The target is a bacterial acylphosphatase, a small enzyme that hydrolyses acyl phosphates. The site is a mostly helical surface with a few neighbouring loops, where hydrophobic side chains sit among charged ones. The binder is a nanobody, numbered sequentially along its chain rather than by an antibody scheme.

Target sequence: MSGARRVRVRGTVQGVFYRQWTADRARALGVSGWVRNDPDGSVEALLEGESSALDVMISEMRRGPDGARVDRLDSEDAAAERTTGFEVRH

Starting nanobody: QVQLVESGGGLVQAGGSLRLSCAASGFSLSDHITAWFRRAPGKEREFVAAIMMDTGETFYTDSVKGRFTISRDHAKNTVSLQMNSLRPEDTAVYYCATMLYSRSPQYWGQGTRVTVSA

Computed backbone of the complex, before any changes:
């Protein structure tokens, strides 16, 4: 069953390749959407796909790549944007 | 040389069972998330199940919950997918994929074919 979630990640998450790492994981899991850096230092994402794949994706995002420190991840249900592929926004 | 090799596919009647195995060589699965995906004829690849190799936490797509069990074996450096109560709609090529927790690159096997006949 497809759905969407909006995610905000806080910590040392900008300037550590977090967005590209997120996109690669999403593509591997068949999750579509986008990720971007926000001016407050956080990373924001929309994740769209099968509910169990979204659960895996969020679990991965709590870990992050080498160099990142994830202090907090907030997730909420979101309206589907009917995205295709996964986009890194700048 | 880094490889993932799937095995255990085959032809089985509906209601039957198969056990798929994914063996890694050239690297350890212990720092990875490992997942099974499947691609049915004419369809896109879909997520089936995943396991966090360090914690043992498991994830399943809704259509396989209660029927499929993913498990790990650190000593053999393998992940298995026990598939029970198989249905014709489970017919697909099953792929094992693994991703290092801290890095972008992922590894895929070549796939193992599962056919479930009525």
């Amino acid at each position: 069953m497809s759905g969407a979630r909006r995610v905000r990640v806080r910590g040392t998450v900008q300037g550590v390749f977090y967005r590209q790492w997120t996109a690669d994981r999403a593509r591997a899991l068949g999750v579509s959407g986008w990720v971007r850096n926000d001016p407050d230092g956080s990373v924001e994402a929309l994740l769209e796909g099968e509910s169990s794949a979204l659960d895996v994706m969020i679990s991965e995002m709590r870990r992050g790549p080498d160099g990142a420190r994830v202090d907090r991840l907030d997730s909420e249900d979101a309206a589907a944007e009917r995205t295709t592929g996964f986009e890194v926004r700048h | 040389q880094v490889q993932l090799v799937e095995s255990g596919g085959g032809l089985v009647q509906a209601g039957g069972s198969l056990r798929l195995s994914c063996a890694a060589s050239g690297f350890s699965l212990s720092d990875h998330i490992t997942a099974w995906f499947r691609r049915a004829p004419g369809k896109e690849r879909e997520f089936v199940a995943a396991i966090m190799m360090d914690t043992g936490e498991t994830f399943y797509t809704d259509s396989v919950k209660g029927r499929f069990t993913i498990s790990r074996d650190h000593a053999k450096n393998t992940v298995s997918l026990q598939m029970n109560s198989l249905r014709p709609e489970d017919t697909a090529v099953y792929y094992c994929a693994t991703m290092l927790y801290s890095r972008s690159p992922q590894y895929w096997g070549q796939g193992t074919r599962v056919t479930v006949s009525a």

Each variant is made from the working design, the best so far, and compared with it. All structures and effects here are model predictions, untested in the lab.

## Variant 1: E57S

Glu57, in the binder's CDR2, just brushes the target's Ser59. With serine there, the modelled interaction gets weaker. No reliable pose emerges, and such a faint original contact does little to explain the loss.

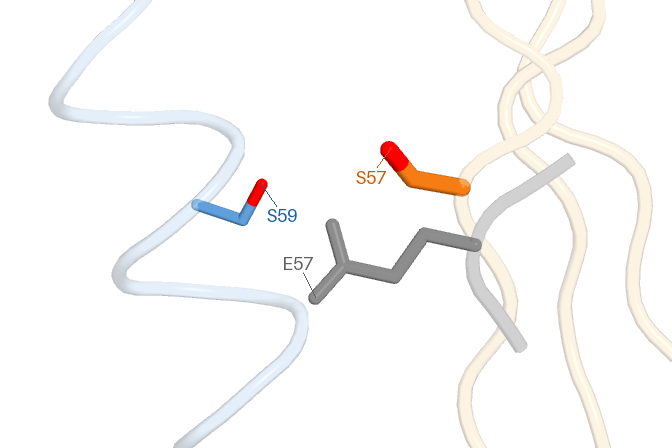
E57S beside target Ser59, with the old side chain in gray, the new one in orange and the target in blue. Each close-up shows one of several predicted models, with close polar atoms joined by dashes; the text counts only contacts that most of the models share.

## Variant 2: M99L+R103V

In CDR3, Met99 rests against the target's Arg25, while Arg103 grazes its Trp21 and Asp66. The pair of edits underperforms in silico. The complex cannot be placed with confidence, and either leucine's branched shape or the loss of arginine could be responsible.

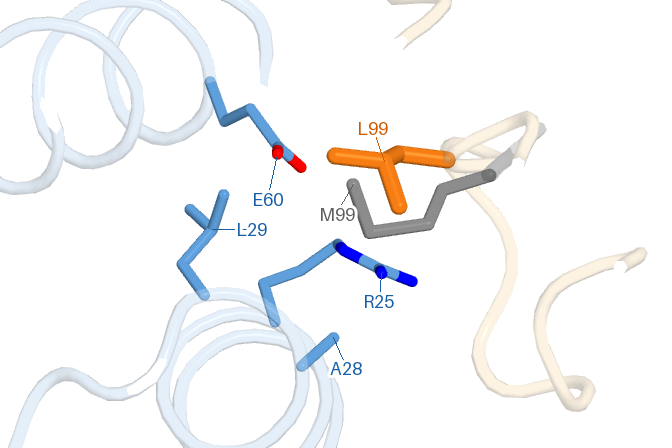
M99L among target Arg25, Ala28, Leu29 and Glu60.

## Variant 3: Q106P

Gln106, late in CDR3, only skims the target's Asp24 and Ala28. The modelled interaction gets stronger with proline, and this becomes the working design. Pro106 settles against Ala28. Its compact, nonpolar ring probably suits that small side chain, and may also stiffen the loop.

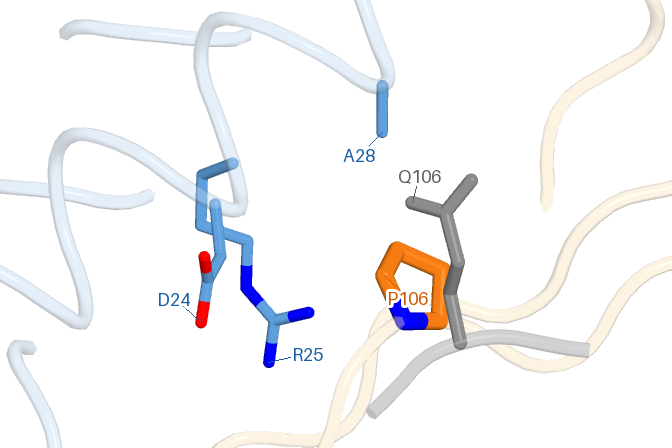
Q106P near target Asp24, Arg25 and Ala28.

## Variant 4: D54S+M99F

Asp54 in CDR2 forms a salt bridge with target Arg63, and the binder's Met99 now leans on target Leu29. The variant performs about the same in silico and is set aside. Ser54 makes no lasting contact, while Phe99 spreads across the target's Arg25, Ala28 and Leu29. Broader packing may offset the lost bridge, or neither change may matter much.

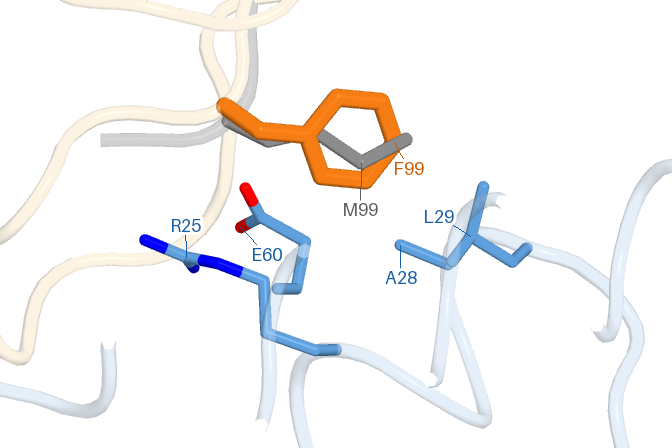
M99F with target Arg25, Ala28, Leu29 and Glu60.

## Variant 5: I33V

Ile33 in CDR1 lies against the target's Val56 and Glu60. Trimming it to valine leaves the modelled interaction essentially unchanged, so isoleucine stays. Val33 still meets Glu60 but loses Val56, which suggests that this contact is dispensable.

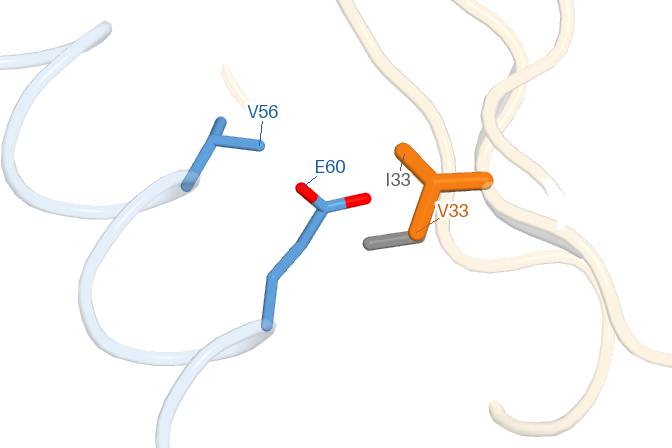
I33V next to target Val56 and Glu60.

## Variant 6: I33H

The same isoleucine, touching target Val56 and Glu60, now becomes histidine. This variant underperforms in silico and has no dependable pose. A rigid ring may fit poorly in a space that accepts smaller aliphatic side chains.

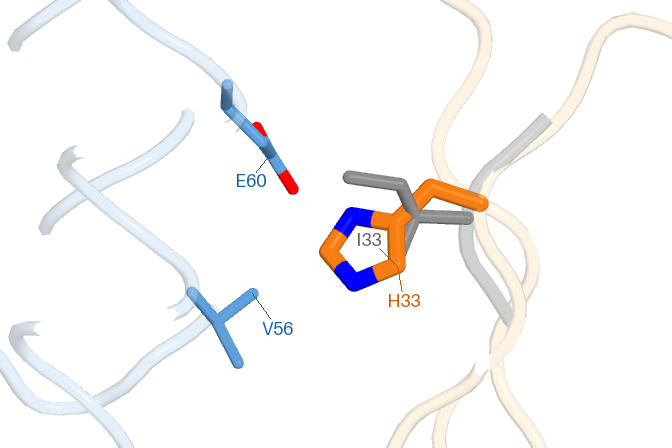
I33H next to target Val56 and Glu60.

## Variant 7: M99V

Valine replaces the binder's Met99, which contacts target Leu29. The modelled interaction gets much weaker. The new geometry is uncertain, but short, branched valine probably cannot reach the helix as methionine and phenylalanine do.

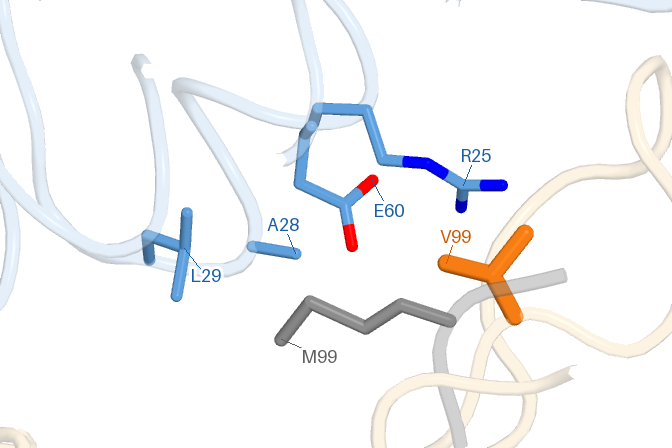
M99V overlaid on the earlier pose, with target Arg25, Ala28, Leu29 and Glu60.

## Variant 8: I33Y+A50S

The binder's Ile33 sits on target Val56 and Glu60, and Ala50 in CDR2 lightly touches the same valine. Editing both underperforms by a wide margin in silico, leaving no trustworthy pose. Tyrosine's bulk would fit the histidine result, although a serine hydroxyl beside a hydrophobic residue could also be costly.

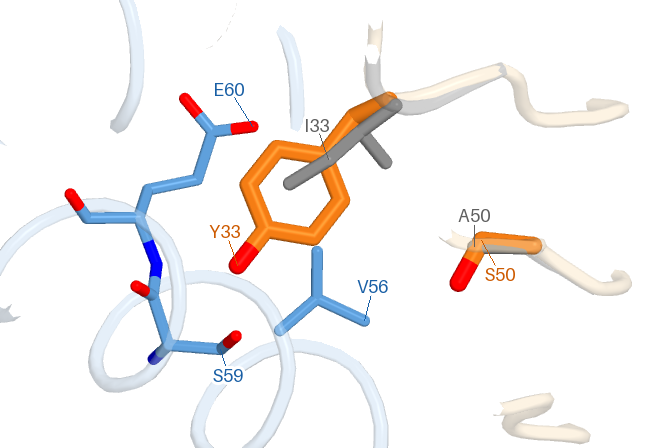
I33Y+A50S overlaid on the earlier pose, with target Val56, Ser59 and Glu60.

## Variant 9: Y101I

Tyr101 in CDR3 lies against target Arg63 and hydrogen-bonds to it, while its backbone bonds to target Trp21. Isoleucine makes no appreciable difference in silico and is not kept. Only the backbone bond survives, suggesting that the main chain matters more here than the ring.

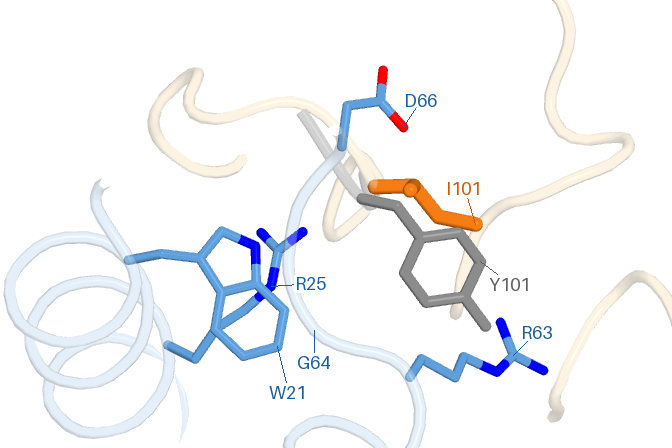
Y101I among target Trp21, Arg25, Arg63, Gly64 and Asp66.

## Variant 10: D54W+M99K

These edits replace the binder's Asp54, paired with target Arg63, and its Met99, resting on target Leu29. The result is a far weaker modelled interaction, with no reliable structure. Lysine would bring positive charge close to the target's Leu29 and Arg25, a likely mismatch, but the bulky tryptophan may share the blame.

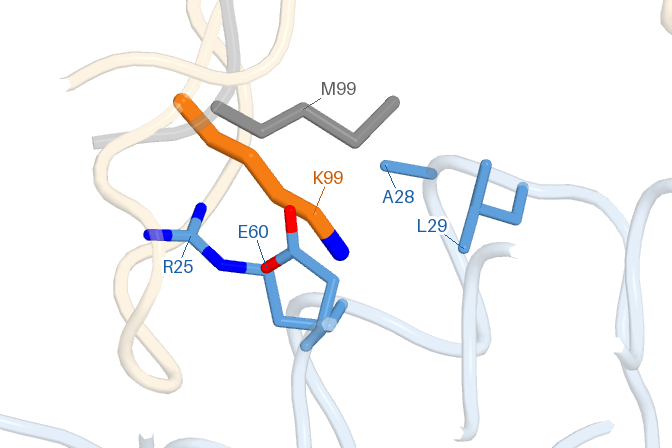
M99K overlaid on the earlier pose, with target Arg25, Ala28, Leu29 and Glu60.

## Variant 11: S102D

Ser102 in CDR3 makes glancing contact with the target's Trp21 and Arg25. With aspartate the modelled interaction holds steady, and serine is retained. Asp102 is just as peripheral, apparently too poorly placed to form a salt bridge with the arginine.

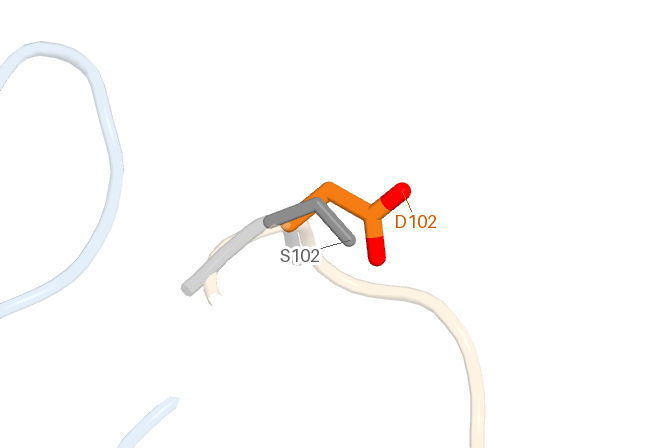
S102D, with no target residue close enough to draw.

## Variant 12: A50Y

The binder's Ala50, in slight contact with target Val56, becomes tyrosine. In silico, the variant underperforms heavily. No clear pose is available, but the ring probably needs more room than exists between the nanobody and the helix.

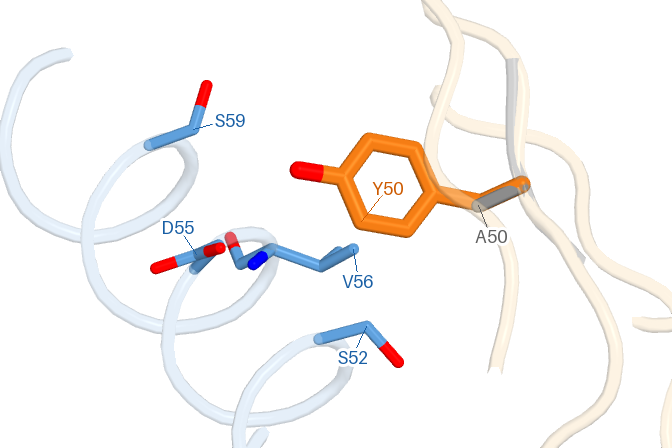
A50Y overlaid on the earlier pose, with target Ser52, Asp55, Val56 and Ser59.

## Variant 13: D31W

Asp31 in CDR1 has no consistent contact with the target. Tryptophan here is level with the working design in silico and is not carried forward. Even this large side chain only grazes target Arg63, so the position seems to lie at the fringe of the interface.

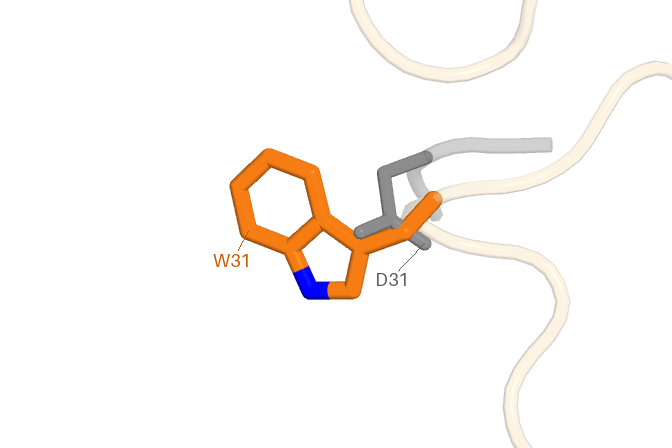
D31W, with no target residue near enough to show.

## Variant 14: F59V+L100F

Phe59 in CDR2 covers the target's Asp55 and Val56, and the backbone of Leu100 in CDR3 hydrogen-bonds to target Arg25. With both edited, the modelled interaction gets much weaker and the pose becomes uncertain. Valine may leave the helix uncovered, or the new phenylalanine may displace CDR3. The two effects cannot be separated.

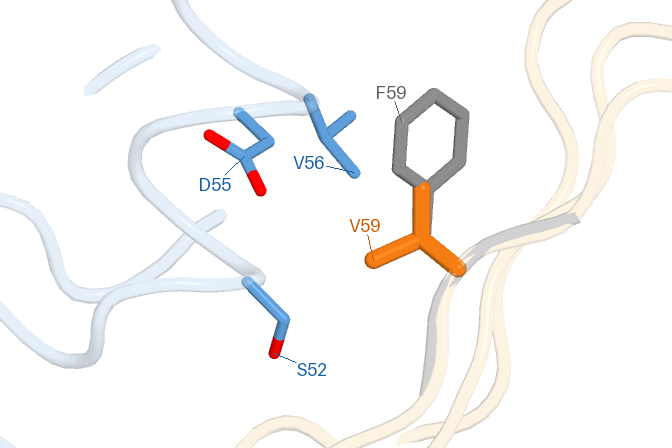
F59V overlaid on the earlier pose, with target Ser52, Asp55 and Val56.

## Variant 15: I33T+M52T

The binder's Ile33 touches target Val56 and Glu60, while Met52 in CDR2 skims target Ser59 and Arg63. The double threonine variant outperforms in silico and becomes the working design. Thr33 hydrogen-bonds to Glu60, and Thr52 only brushes Ser59. Threonine is about valine's size but offers the carboxylate a hydroxyl. That could explain the gain, though shortening residue 52 may also contribute.

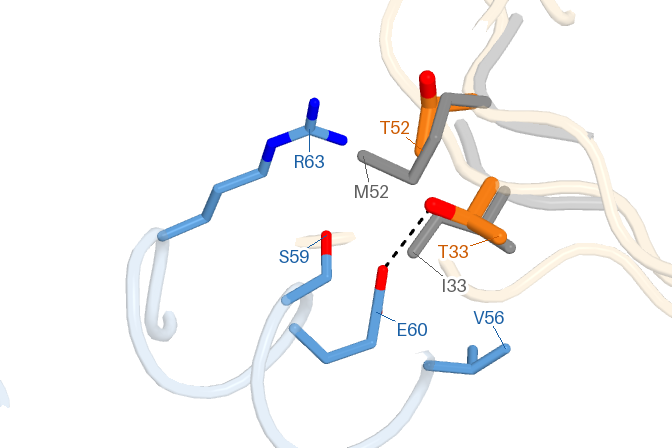
I33T+M52T with target Val56, Ser59, Glu60 and Arg63.

## Variant 16: R103Y

Arg103 in CDR3 makes marginal contact with target Trp21. Swapping in tyrosine weakens the modelled interaction. Yet Tyr103 nestles against the target's Phe17 and Trp21, an apparently sensible aromatic pairing, so the contacts do not explain the result.

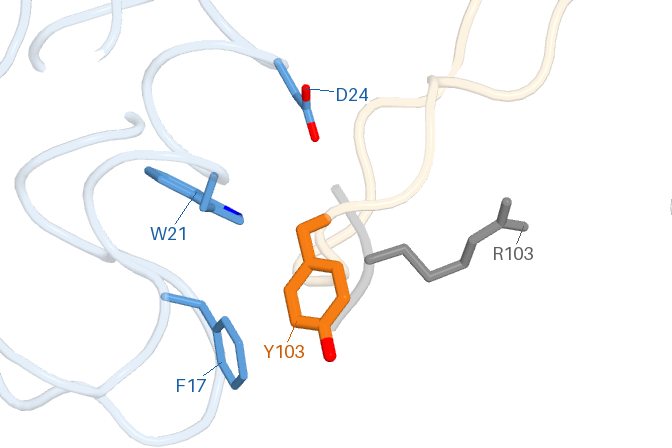
R103Y near target Phe17, Trp21 and Asp24.

## Variant 17: H32G

His32 in CDR1 makes no sustained contact with the target. With glycine, the modelled interaction gets much stronger, and the edit joins the working design.

Gly32 has no steady contact either, but the interface shifts elsewhere. The binder's Phe59 now reaches target Ser59, its Pro106 meets target Asp24, and its Leu100 backbone bonds to target Trp21. Meanwhile, the salt bridge from binder Asp54 to target Arg63 disappears, as does the backbone bond from binder Tyr60 to target Ser52. Glycine may let CDR1 relax so that the nanobody seats better.

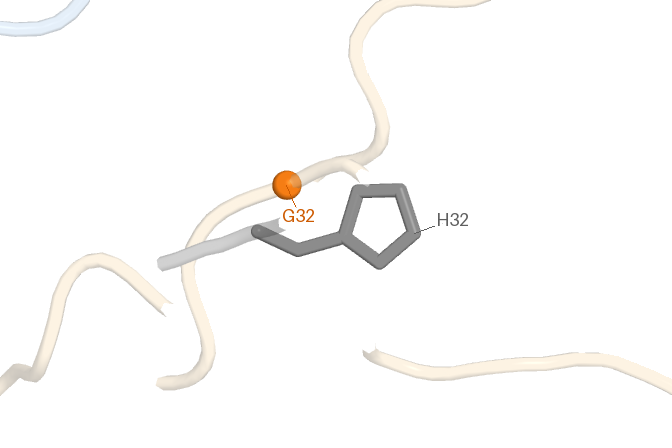
H32G, with no target residue close enough to draw.

## Variant 18: S102N+P105Q

In CDR3, the Ser102 backbone now bonds to target Trp21, and Pro105 grazes target Asp24. The modelled interaction stays about as strong, so neither edit is kept. Gln105 hydrogen-bonds to Asp24, while Asn102 only brushes target Asp66.

Backbone bonds to Trp21 pass from binder residues 100–102 to Arg103, and the backbones of binder Met99 and Arg103 gain bonds to target Arg25. Framework Phe47 loses touch with target Leu29. These gains and losses plausibly cancel.

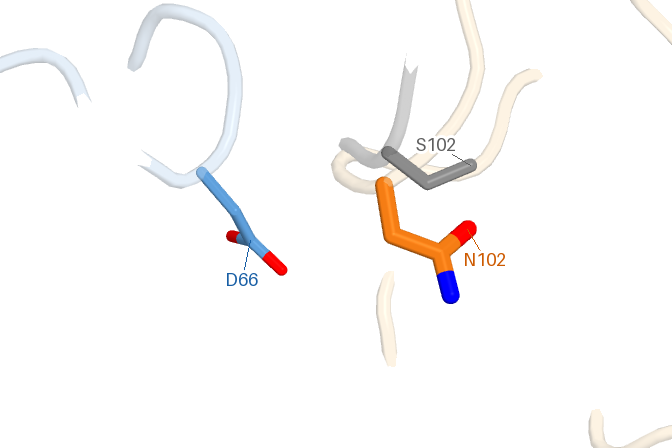
S102N beside target Asp66.

## Variant 19: L100I

The binder's Leu100 hydrogen-bonds through its backbone to the target's Trp21 and Arg25. Its isomer, isoleucine, underperforms in silico. Only the Arg25 bond remains, perhaps because branching next to the main chain alters the loop's shape.

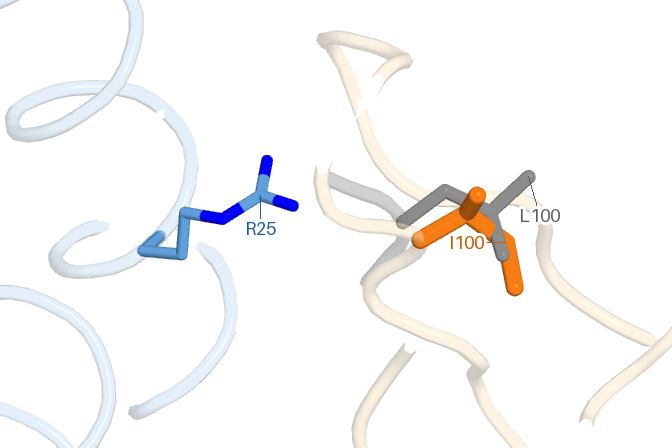
L100I beside target Arg25.

## What this target wants

The best design overall carries H32G+I33T+M52T+Q106P and far outperforms the start in silico, with a confidently predicted interface.

Final sequence: QVQLVESGGGLVQAGGSLRLSCAASGFSLSDGTTAWFRRAPGKEREFVAAITMDTGETFYTDSVKGRFTISRDHAKNTVSLQMNSLRPEDTAVYYCATMLYSRSPPYWGQGTRVTVSA

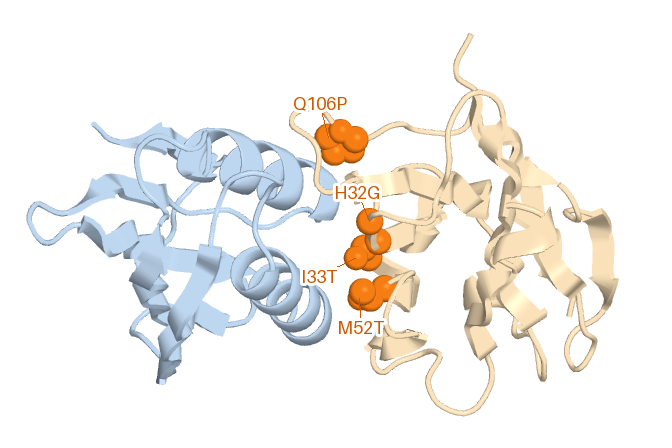
The whole final complex, with the target in pale blue, the binder in pale orange and side chains that differ from the start as orange spheres.

The predictions favor hydrophobic cover over both helices. Around the target's Ala28 and Leu29, this comes from framework Phe37, Phe47 and Trp108, together with Met99 and Pro106 in CDR3. Position 99 appears to need a nonpolar side chain with good reach. Around target Val56, the binder's Phe47 and Phe59 supply aromatic surfaces alongside a small Ala50.

Polar contacts border this core. The binder's Thr33 and Thr61 hydrogen-bond to the target's Glu60 and Glu50, respectively, and framework Arg45 bonds to the backbone of target Ala28. The CDR3 backbone at 100–102 engages target Trp21, Arg25 and Asp66, with leucine preferred to isoleucine at 100. Glycine is strongly favored over histidine at binder position 32, apparently for its effect on shape.

In the binder, the predictions argue against rings at 33 and 50, valine at 99, serine at 57 and tyrosine at 103. Lysine at 99 and a smaller residue at 59 are also suspect, though each appears only alongside another edit. Positions 31, 101 and 102 tolerate the replacements tried, and the salt bridge to target Arg63 seems optional.